Substitutions in a minibinder against an actinomycete transcriptional regulator

The starting design is a helical minibinder of 90 residues, modelled with its second helix lying against a transcriptional regulator from Actinomycetes. The structures and binding effects described here, however plausible, are all computed rather than measured.

Target sequence: MAADEPRPAPPGAGYAANRPYFVADTLDDLHGPTSGVVHLDARLDWSGEPVYDLDDPIELAYLYEVVLREGSRHEEFARWLDRPTLIRLWPTLFLPARVRALWERTFPVLAHEAPRTAAAG

Starting design: MSRKEKYEKYREGLKQMAKELEQGKLKFSRKERARIIQNIKIFFLDLFGLSFEDFNAKNYPSLKDFIIDFLKYVEEFKKENPEYFKELLQ

Backbone model:
């Protein structure tokens, strides 16, 4: 929709904000790992260390943030994300506004599970 | 809080973080650094619509150096594109 498009970037900007973002086909297929140490595909990892300890809340959240931003296929989301975990973490994830809007529009359960929004401020 | 106030407050907070990193008052793991860098970029992506892809954790093992270089780049970019940022931050 034209109303959802970002403003055109000025010349000389880095990667433009209009890069595509993707969403899973369904949350019902999301049965990814919930604990232990996992090895994220190097293509998806932006930390330079593709090994994640899911028992560390910071590493778990960052894995979800990276997969949500960089995933391009349903199979990638299904490989790494777990539905109950995604719903629980969702209000705490640092995501581009376009990613958050896309997933919430597609899966309204994510918007309804936000325990603290602007009211906490 | 207006968009301009959010931008100015956030920029000042980043300057303070860089000062504390220089003084050794803050220490972050590699994953914490990567997440902080990405969170900073998301703030500016949402505010300016720009991703600044050359600024990432792989290129910046020092969070302090990232903050210094990133803020300098943003200020130079603002100076070169004043109409774009004035409209966004009004």
């Amino acid at each position: 929709m034209a109303a959802d498009e970002p403003r055109p970037a000025p010349p000389g900007a880095g990667y433009a904000a209009n890069r595509p973002y993707f969403v899973a086909d369904t949350l019902d297929d999301l049965h990814g790992p919930t604990s232990g140490v996992v090895h994220l595909d190097a293509r998806l990892d932006w930390s330079g260390e593709p090994v994640y300890d899911l028992d560390d809340p910071i590493e778990l959240a960052y894995l979800y943030e990276v997969v949500l931003r960089e995933g391009s296929r349903h199979e990638e989301f299904a490989r790494w994300l777990d539905r109950p975990t995604l719903i629980r973490l969702w209000p705490t994830l640092f995501l581009p506004a376009r990613v958050r809007a896309l997933w919430e529009r597609t899966f309204p359960v994510l918007a309804h599970e936000a325990p603290r929004t602007a009211a906490a401020g | 809080m207006s968009r301009k106030e959010k931008y100015e407050k956030y920029r000042e907070g980043l300057k303070q973080m860089a000062k504390e990193l220089e003084q050794g008052k803050l220490k972050f793991s590699r994953k914490e650094r990567a997440r902080i860098i990405q969170n900073i970029k998301i703030f500016f992506l949402d505010l300016f619509g720009l991703s600044f892809e050359d600024f990432n954790a792989k290129n910046y093992p020092s969070l302090k150096d990232f903050i210094i270089d990133f803020l300098k780049y943003v200020e130079e970019f603002k100076k070169e594109n004043p109409e774009y940022f004035k409209e966004l931050l009004q």

On the binder's helix 2, K31 and R35 form salt bridges with target E49 and E65, respectively, while I42 and L45 rest against target P96. The following loop meets the target around Y15 and W46, and the binder's C-terminal portion lies along a proline-rich stretch from target R7 to A13. Each round alters the best design so far, called the parent, and is judged against it.

Round 1 makes A34W/E53L. In the parent, A34 on helix 2 sits against target S47 and Y62, and loop residue E53 touches target Y15. Carrying the pair, the binder is predicted to form a far weaker interaction than the parent does. No reliable bound structure emerges. Tryptophan may be too bulky for the space alanine occupies, but its effect cannot be separated from that of E53L.

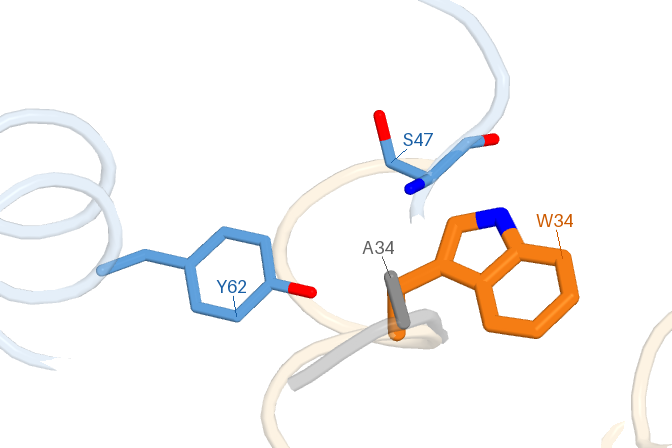
A34W beside target S47 and Y62, with the old side chain in gray, the new one in orange and target residues in blue. Only one of the repeated predictions is pictured each time, with dashes for its possible hydrogen bonds; the text goes by what most predictions agree on, which may be fewer bonds.

Round 2 makes R35G, at the arginine that pairs with target E65 and lies against target Y62 and F94. The variant is predicted to be far less able to bind, and it cannot be placed on the target with confidence. Glycine offers neither the charge nor the long packing surface of arginine, and it may also loosen the helix.

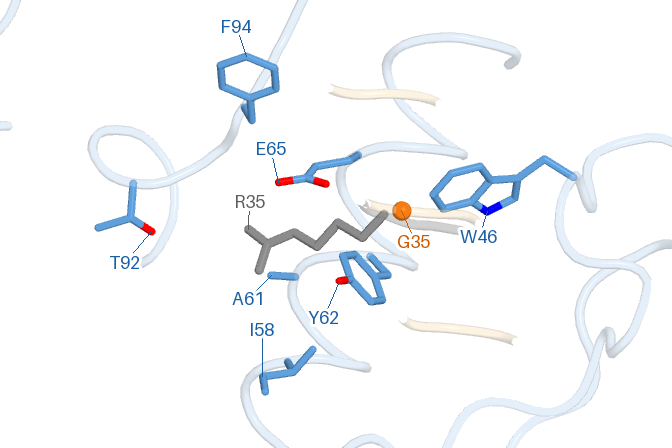
R35G with target Y62, E65, F94 and their neighbors.

Round 3 makes E32M/S51D. E32 on helix 2 touches target I58, while loop residue S51 rests on target Y15 and hydrogen bonds to its backbone. In predicted binding, the pair makes the binder superior to the parent, and it is carried forward. M32 keeps the I58 contact, and the backbone of D51 bonds to that of target G14. Binder R30 also gains a salt bridge with target E49. Methionine plausibly suits the nonpolar I58 better than glutamate does, though either substitution could supply the gain.

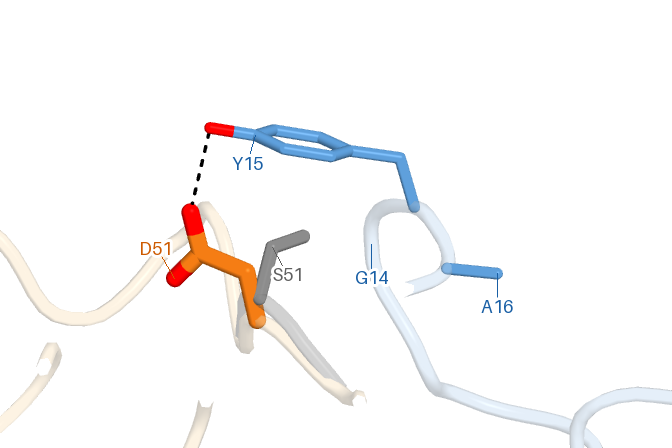
S51D beside target G14, Y15 and A16.

Round 4 makes N81Y in the loop before helix 4, where the asparagine only grazes target P11. With this substitution, the modelled interaction is weaker than the parent's. The tyrosine finds no lasting contact, suggesting that in this parent the ring cannot settle against the nearby prolines.

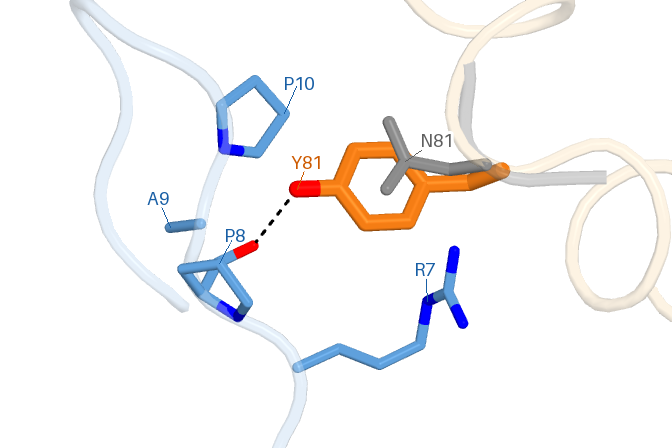
N81Y near target R7, P8, A9 and P10, with the old binder laid onto the new pose.

Round 5 makes E87W on helix 4, where the parent's glutamate has no consistent partner on the target. The variant is expected to be about as able to bind as the parent, which stays in place. W87 lies against target R7, and binder F77 picks up target A13, while binder A57 leaves target S47. Aromatic rings often pair well with arginine, but no net benefit is apparent here.

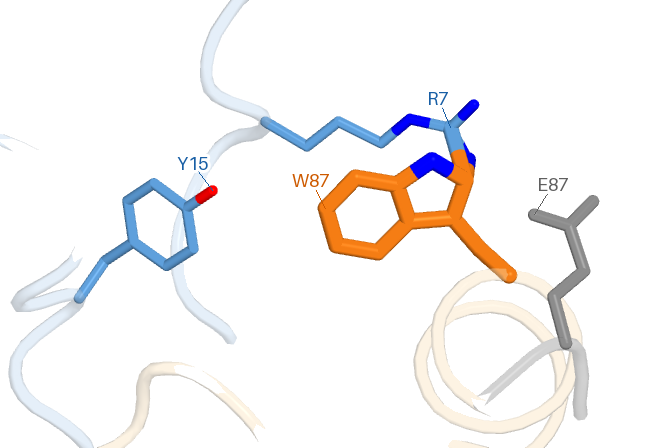
E87W with target R7 and Y15.

Round 6 makes N39S, at a helix 2 residue that contacts target F94. In terms of computed binding, the substitution puts the binder ahead of the parent, and it is kept. Serine still touches F94. Binder K31 regains target S47 as binder A57 loses it, and binder F77 regains target A13. A smaller side chain may let the helix seat more comfortably against the phenyl ring.

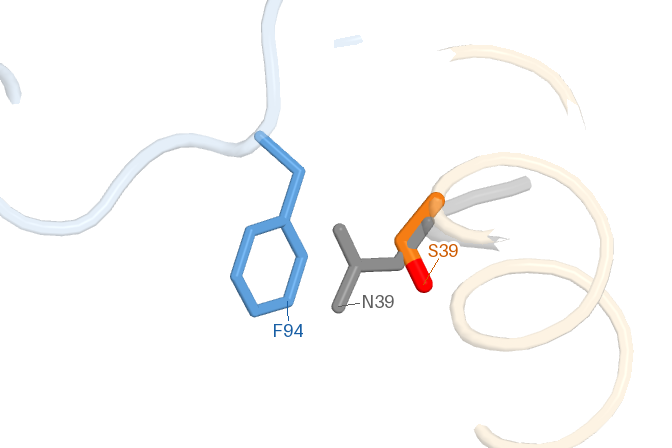
N39S beside target F94.

Round 7 makes R35L/L50S. Besides its contacts with target Y62, E65 and F94, the parent's R35 hydrogen bonds to the backbone of target T92. Loop residue L50 touches target A13. Carrying both substitutions, the binder has a far weaker predicted interaction, with no dependable pose. Leucine cannot reproduce the polar bonds of arginine, a likely cause given round 2, although losing the nonpolar L50 may contribute.

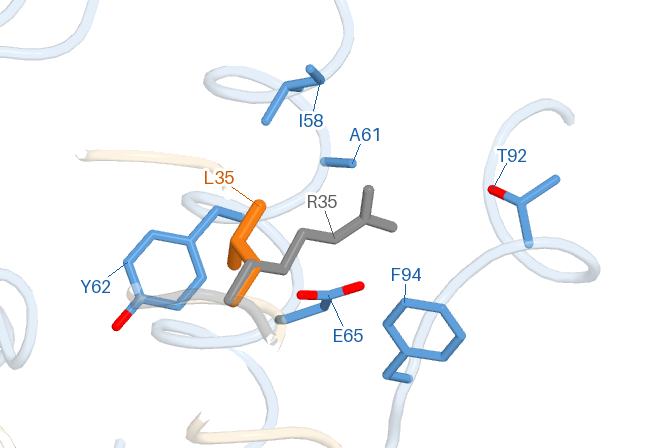
R35L near target Y62, E65, T92 and F94, with the variant laid onto the earlier design's pose.

Round 8 makes D51S, restoring the original serine where the parent's backbone bonds to target G14. The reversion is predicted to leave the binder less able to bind. S51 only brushes target G14, Y15 and A16. Binder L45 and K58 lose target A16 and G48, respectively, although binder N81 and Y84 gain target P10. Since the lost hydrogen bond joins two backbones, aspartate probably helps indirectly, perhaps by shaping the loop.

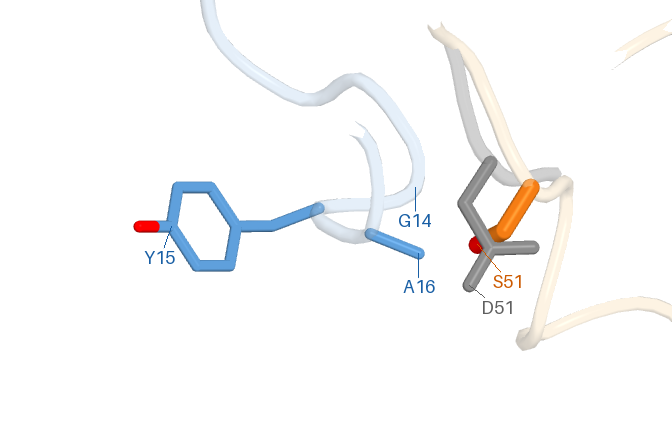
D51S beside target G14, Y15 and A16.

Round 9 makes I42A/K58Q. I42 on helix 2 covers target L95 and P96, while loop residue K58 bonds to the backbone of target D45 and lies along target W46 and G48. In modelled binding, the pair makes the binder far inferior to the parent. A42 reaches only P96, and Q58 keeps the hydrogen bond but loses the packing. Less surface is probably buried at both sites, and neither can be singled out.

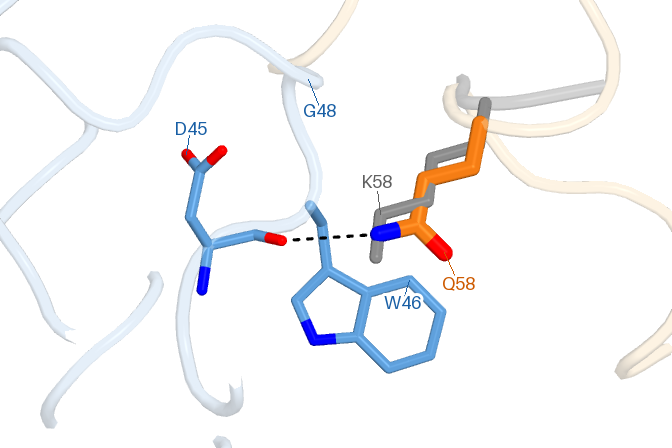
K58Q with target D45, W46 and G48.

Round 10 makes F77L/N81Y. F77 on helix 3 touches target A13, and N81 has no persistent contact. With the pair, the binder forms a stronger predicted interaction and becomes the new parent. L77 only skims target P10, but Y81 stretches along target P8, A9, P10 and P11. Binder L50 and Y84 gain contacts on the same segment, while binder G49 and D51 lose their backbone bonds to target A16 and G14.

Aromatic rings stack well on prolines, yet N81Y alone is unfavorable in round 4. The smaller L77 may make room for the target segment to meet the tyrosine, although this parent also differs from that one by N39S.

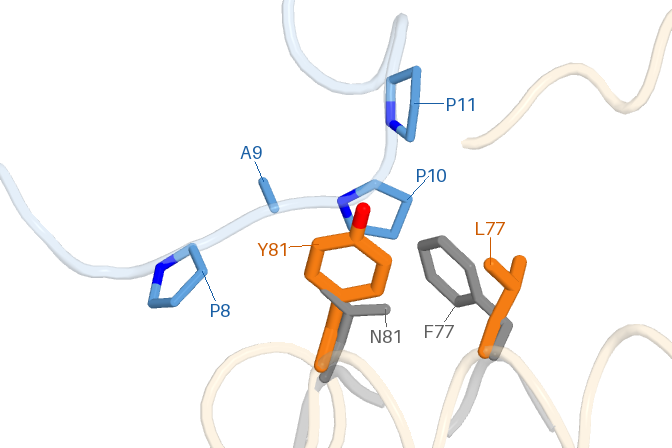
F77L/N81Y with target P8, A9, P10 and P11, with the old binder laid onto the new pose.

Round 11 makes Y84R on helix 4, where the tyrosine lies against target A9, P10 and A13. The variant is expected to be less able to bind than the parent. R84 holds no stable contact, binder L50 loses target P10 and A13, and binder D46 loses target P96. A flexible, charged side chain seems a poor replacement for a ring on this nonpolar patch.

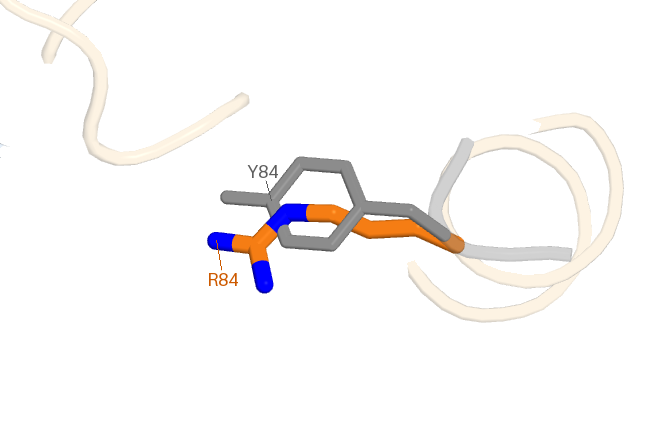
Y84R, with the old binder laid onto the new pose and no target residue close enough to be drawn.

Round 12 makes K31R/Y81F. K31 pairs with target E49, bonds to the backbone of target E49 and V51, and touches target S47, Y52, E59 and Y62. Y81 covers target P8 through P11. For predicted binding, the variant is roughly on par with the parent and is not adopted. R31 keeps the backbone bonds but moves its salt bridge to target E59, and binder R30, A34 and K58 lose some packing. F81 covers the same residues as tyrosine, so the ring probably matters more than the hydroxyl.

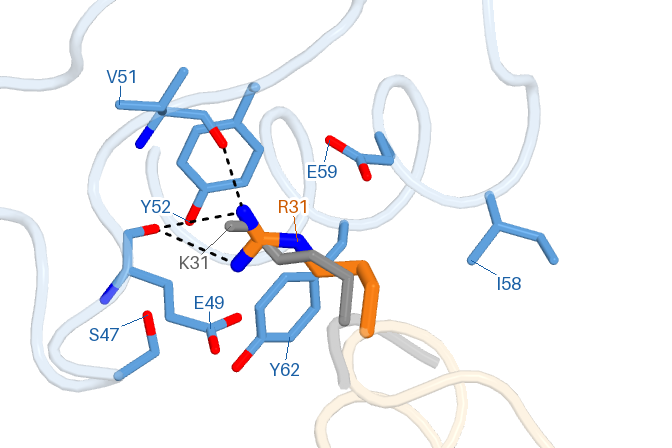
K31R among target E49, V51, Y52, E59 and Y62.

Round 13 makes M32Y/R35H, replacing the methionine on target I58 and the arginine that engages target Y62, E65, T92 and F94. Carrying these, the binder forms a far weaker computed interaction than the parent. Y32 hydrogen bonds to target D56 and H35 to target Y52, and both touch target Y62. However, position 35 loses E65, T92 and F94, and binder K31 trades target E49 for E59. Histidine, shorter and mostly uncharged, probably cannot stand in for arginine, though the bulky Y32 may share responsibility.

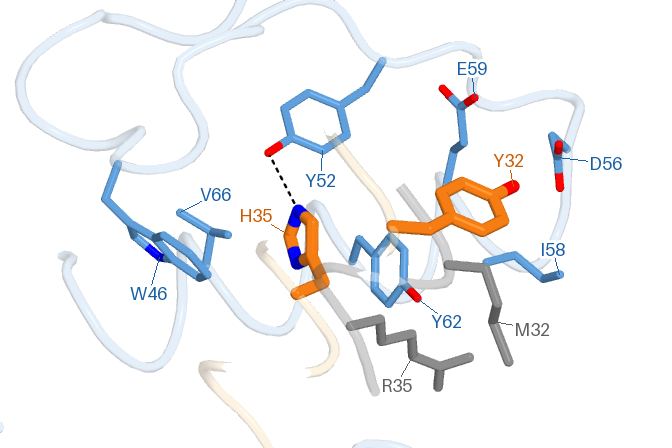
M32Y/R35H with target Y52, D56, I58, E59 and Y62.

Round 14 makes M32L/S39A, at helix 2 residues that touch target I58 and F94, respectively. The variant is predicted to bind about as well as the parent, which is retained. Both contacts persist. This suggests that leucine can do the work of methionine, and that position 39 depends more on small size than on a hydroxyl.

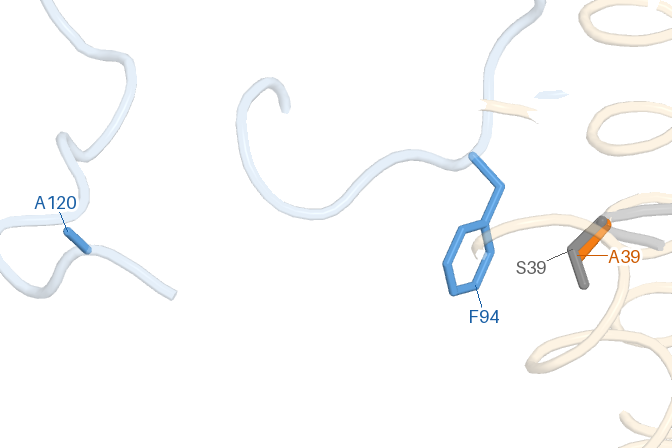
S39A with target F94 and A120.

Round 15 makes R35M/Q38N. The parent's R35 is bonded to target E65 and T92, and Q38, a helical turn away, leans on target R69. In expected binding, the pair leaves the binder far inferior to the parent. M35 fits against target A61, Y62 and F94 without the polar bonds, while N38 hydrogen bonds to target E65 and R69. Packing and neutral hydrogen bonds apparently do not make up for the salt bridge, although Q38N may carry a cost of its own.

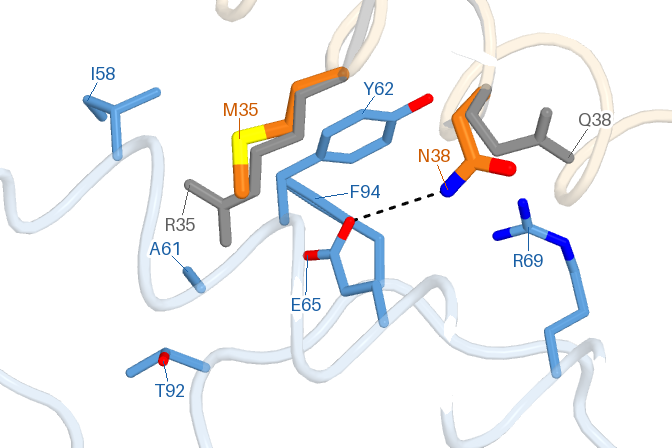
R35M/Q38N with target A61, Y62, E65, R69, T92 and F94.

Round 16 makes Y10W/M32Q. Y10 on helix 1 has no regular contact with the target, and M32 touches target I58. With both substitutions, the predicted interaction roughly matches that of the parent, and neither is kept. W10 likewise finds no partner, and Q32 still meets I58, so position 32 seems to tolerate a neutral polar side chain as well as a nonpolar one.

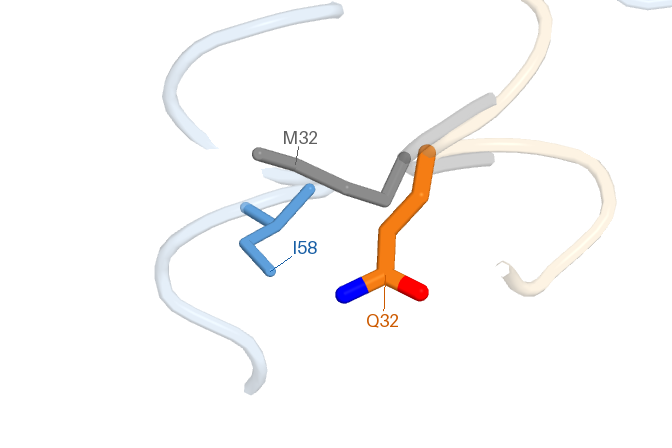
M32Q beside target I58.

Round 17 makes A57S/Y84A. Loop residue A57 lightly contacts target W46 and S47, and Y84 rests on target A9, P10 and A13. The variant is modelled as less able to bind than the parent. S57 gains a hydrogen bond to the backbone of W46, but A84 touches only target P11. Binder L50 also shifts to P11, and binder F85 loses target P10. As in round 11, removing the ring probably unsettles the packing on this segment, though A57S is not tested alone.

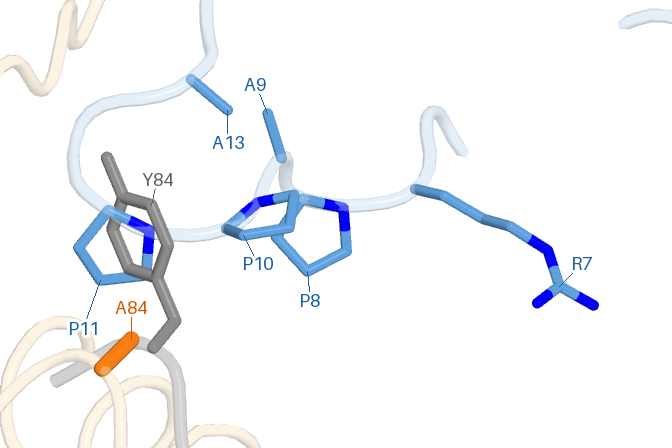
Y84A with target R7, P8, A9, P10, P11 and A13.

The best design overall is the one from round 10, which carries E32M/N39S/S51D/F77L/N81Y. It is predicted to bind far better than the starting design, and its interface is modelled with confidence.

Final design: MSRKEKYEKYREGLKQMAKELEQGKLKFSRKMRARIIQSIKIFFLDLFGLDFEDFNAKNYPSLKDFIIDFLKYVEELKKEYPEYFKELLQ

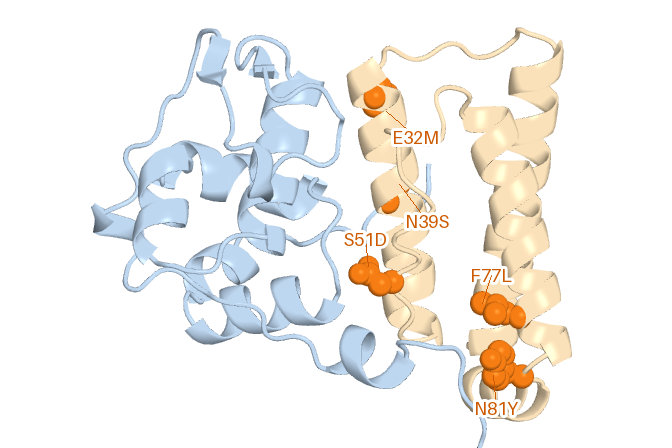
The whole final complex, with the target in pale blue, the binder in pale orange and the side chains that differ from the start as orange spheres.

The predictions favor an interface built on helix 2, with positive charges facing the target's glutamates. Binder position 35 calls for arginine, which combines a salt bridge to target E65, a backbone bond to target T92 and packing on target Y62 and F94. Every variant lacking it fares far worse, though only glycine is tested alone. Position 31 accepts lysine or arginine. Position 39 favors a small residue, serine or alanine, against target F94, and position 32 accepts methionine, leucine or glutamine against target I58.

Beyond that helix, the predictions favor aspartate at binder position 51 and aromatic rings along the target's proline-rich stretch: tyrosine at 84, and tyrosine or phenylalanine at 81 when accompanied by L77. They argue against replacing R35 or removing the ring at 84. On the less certain evidence of paired substitutions, they also discourage adding bulk at binder A34 or shortening binder I42 and K58.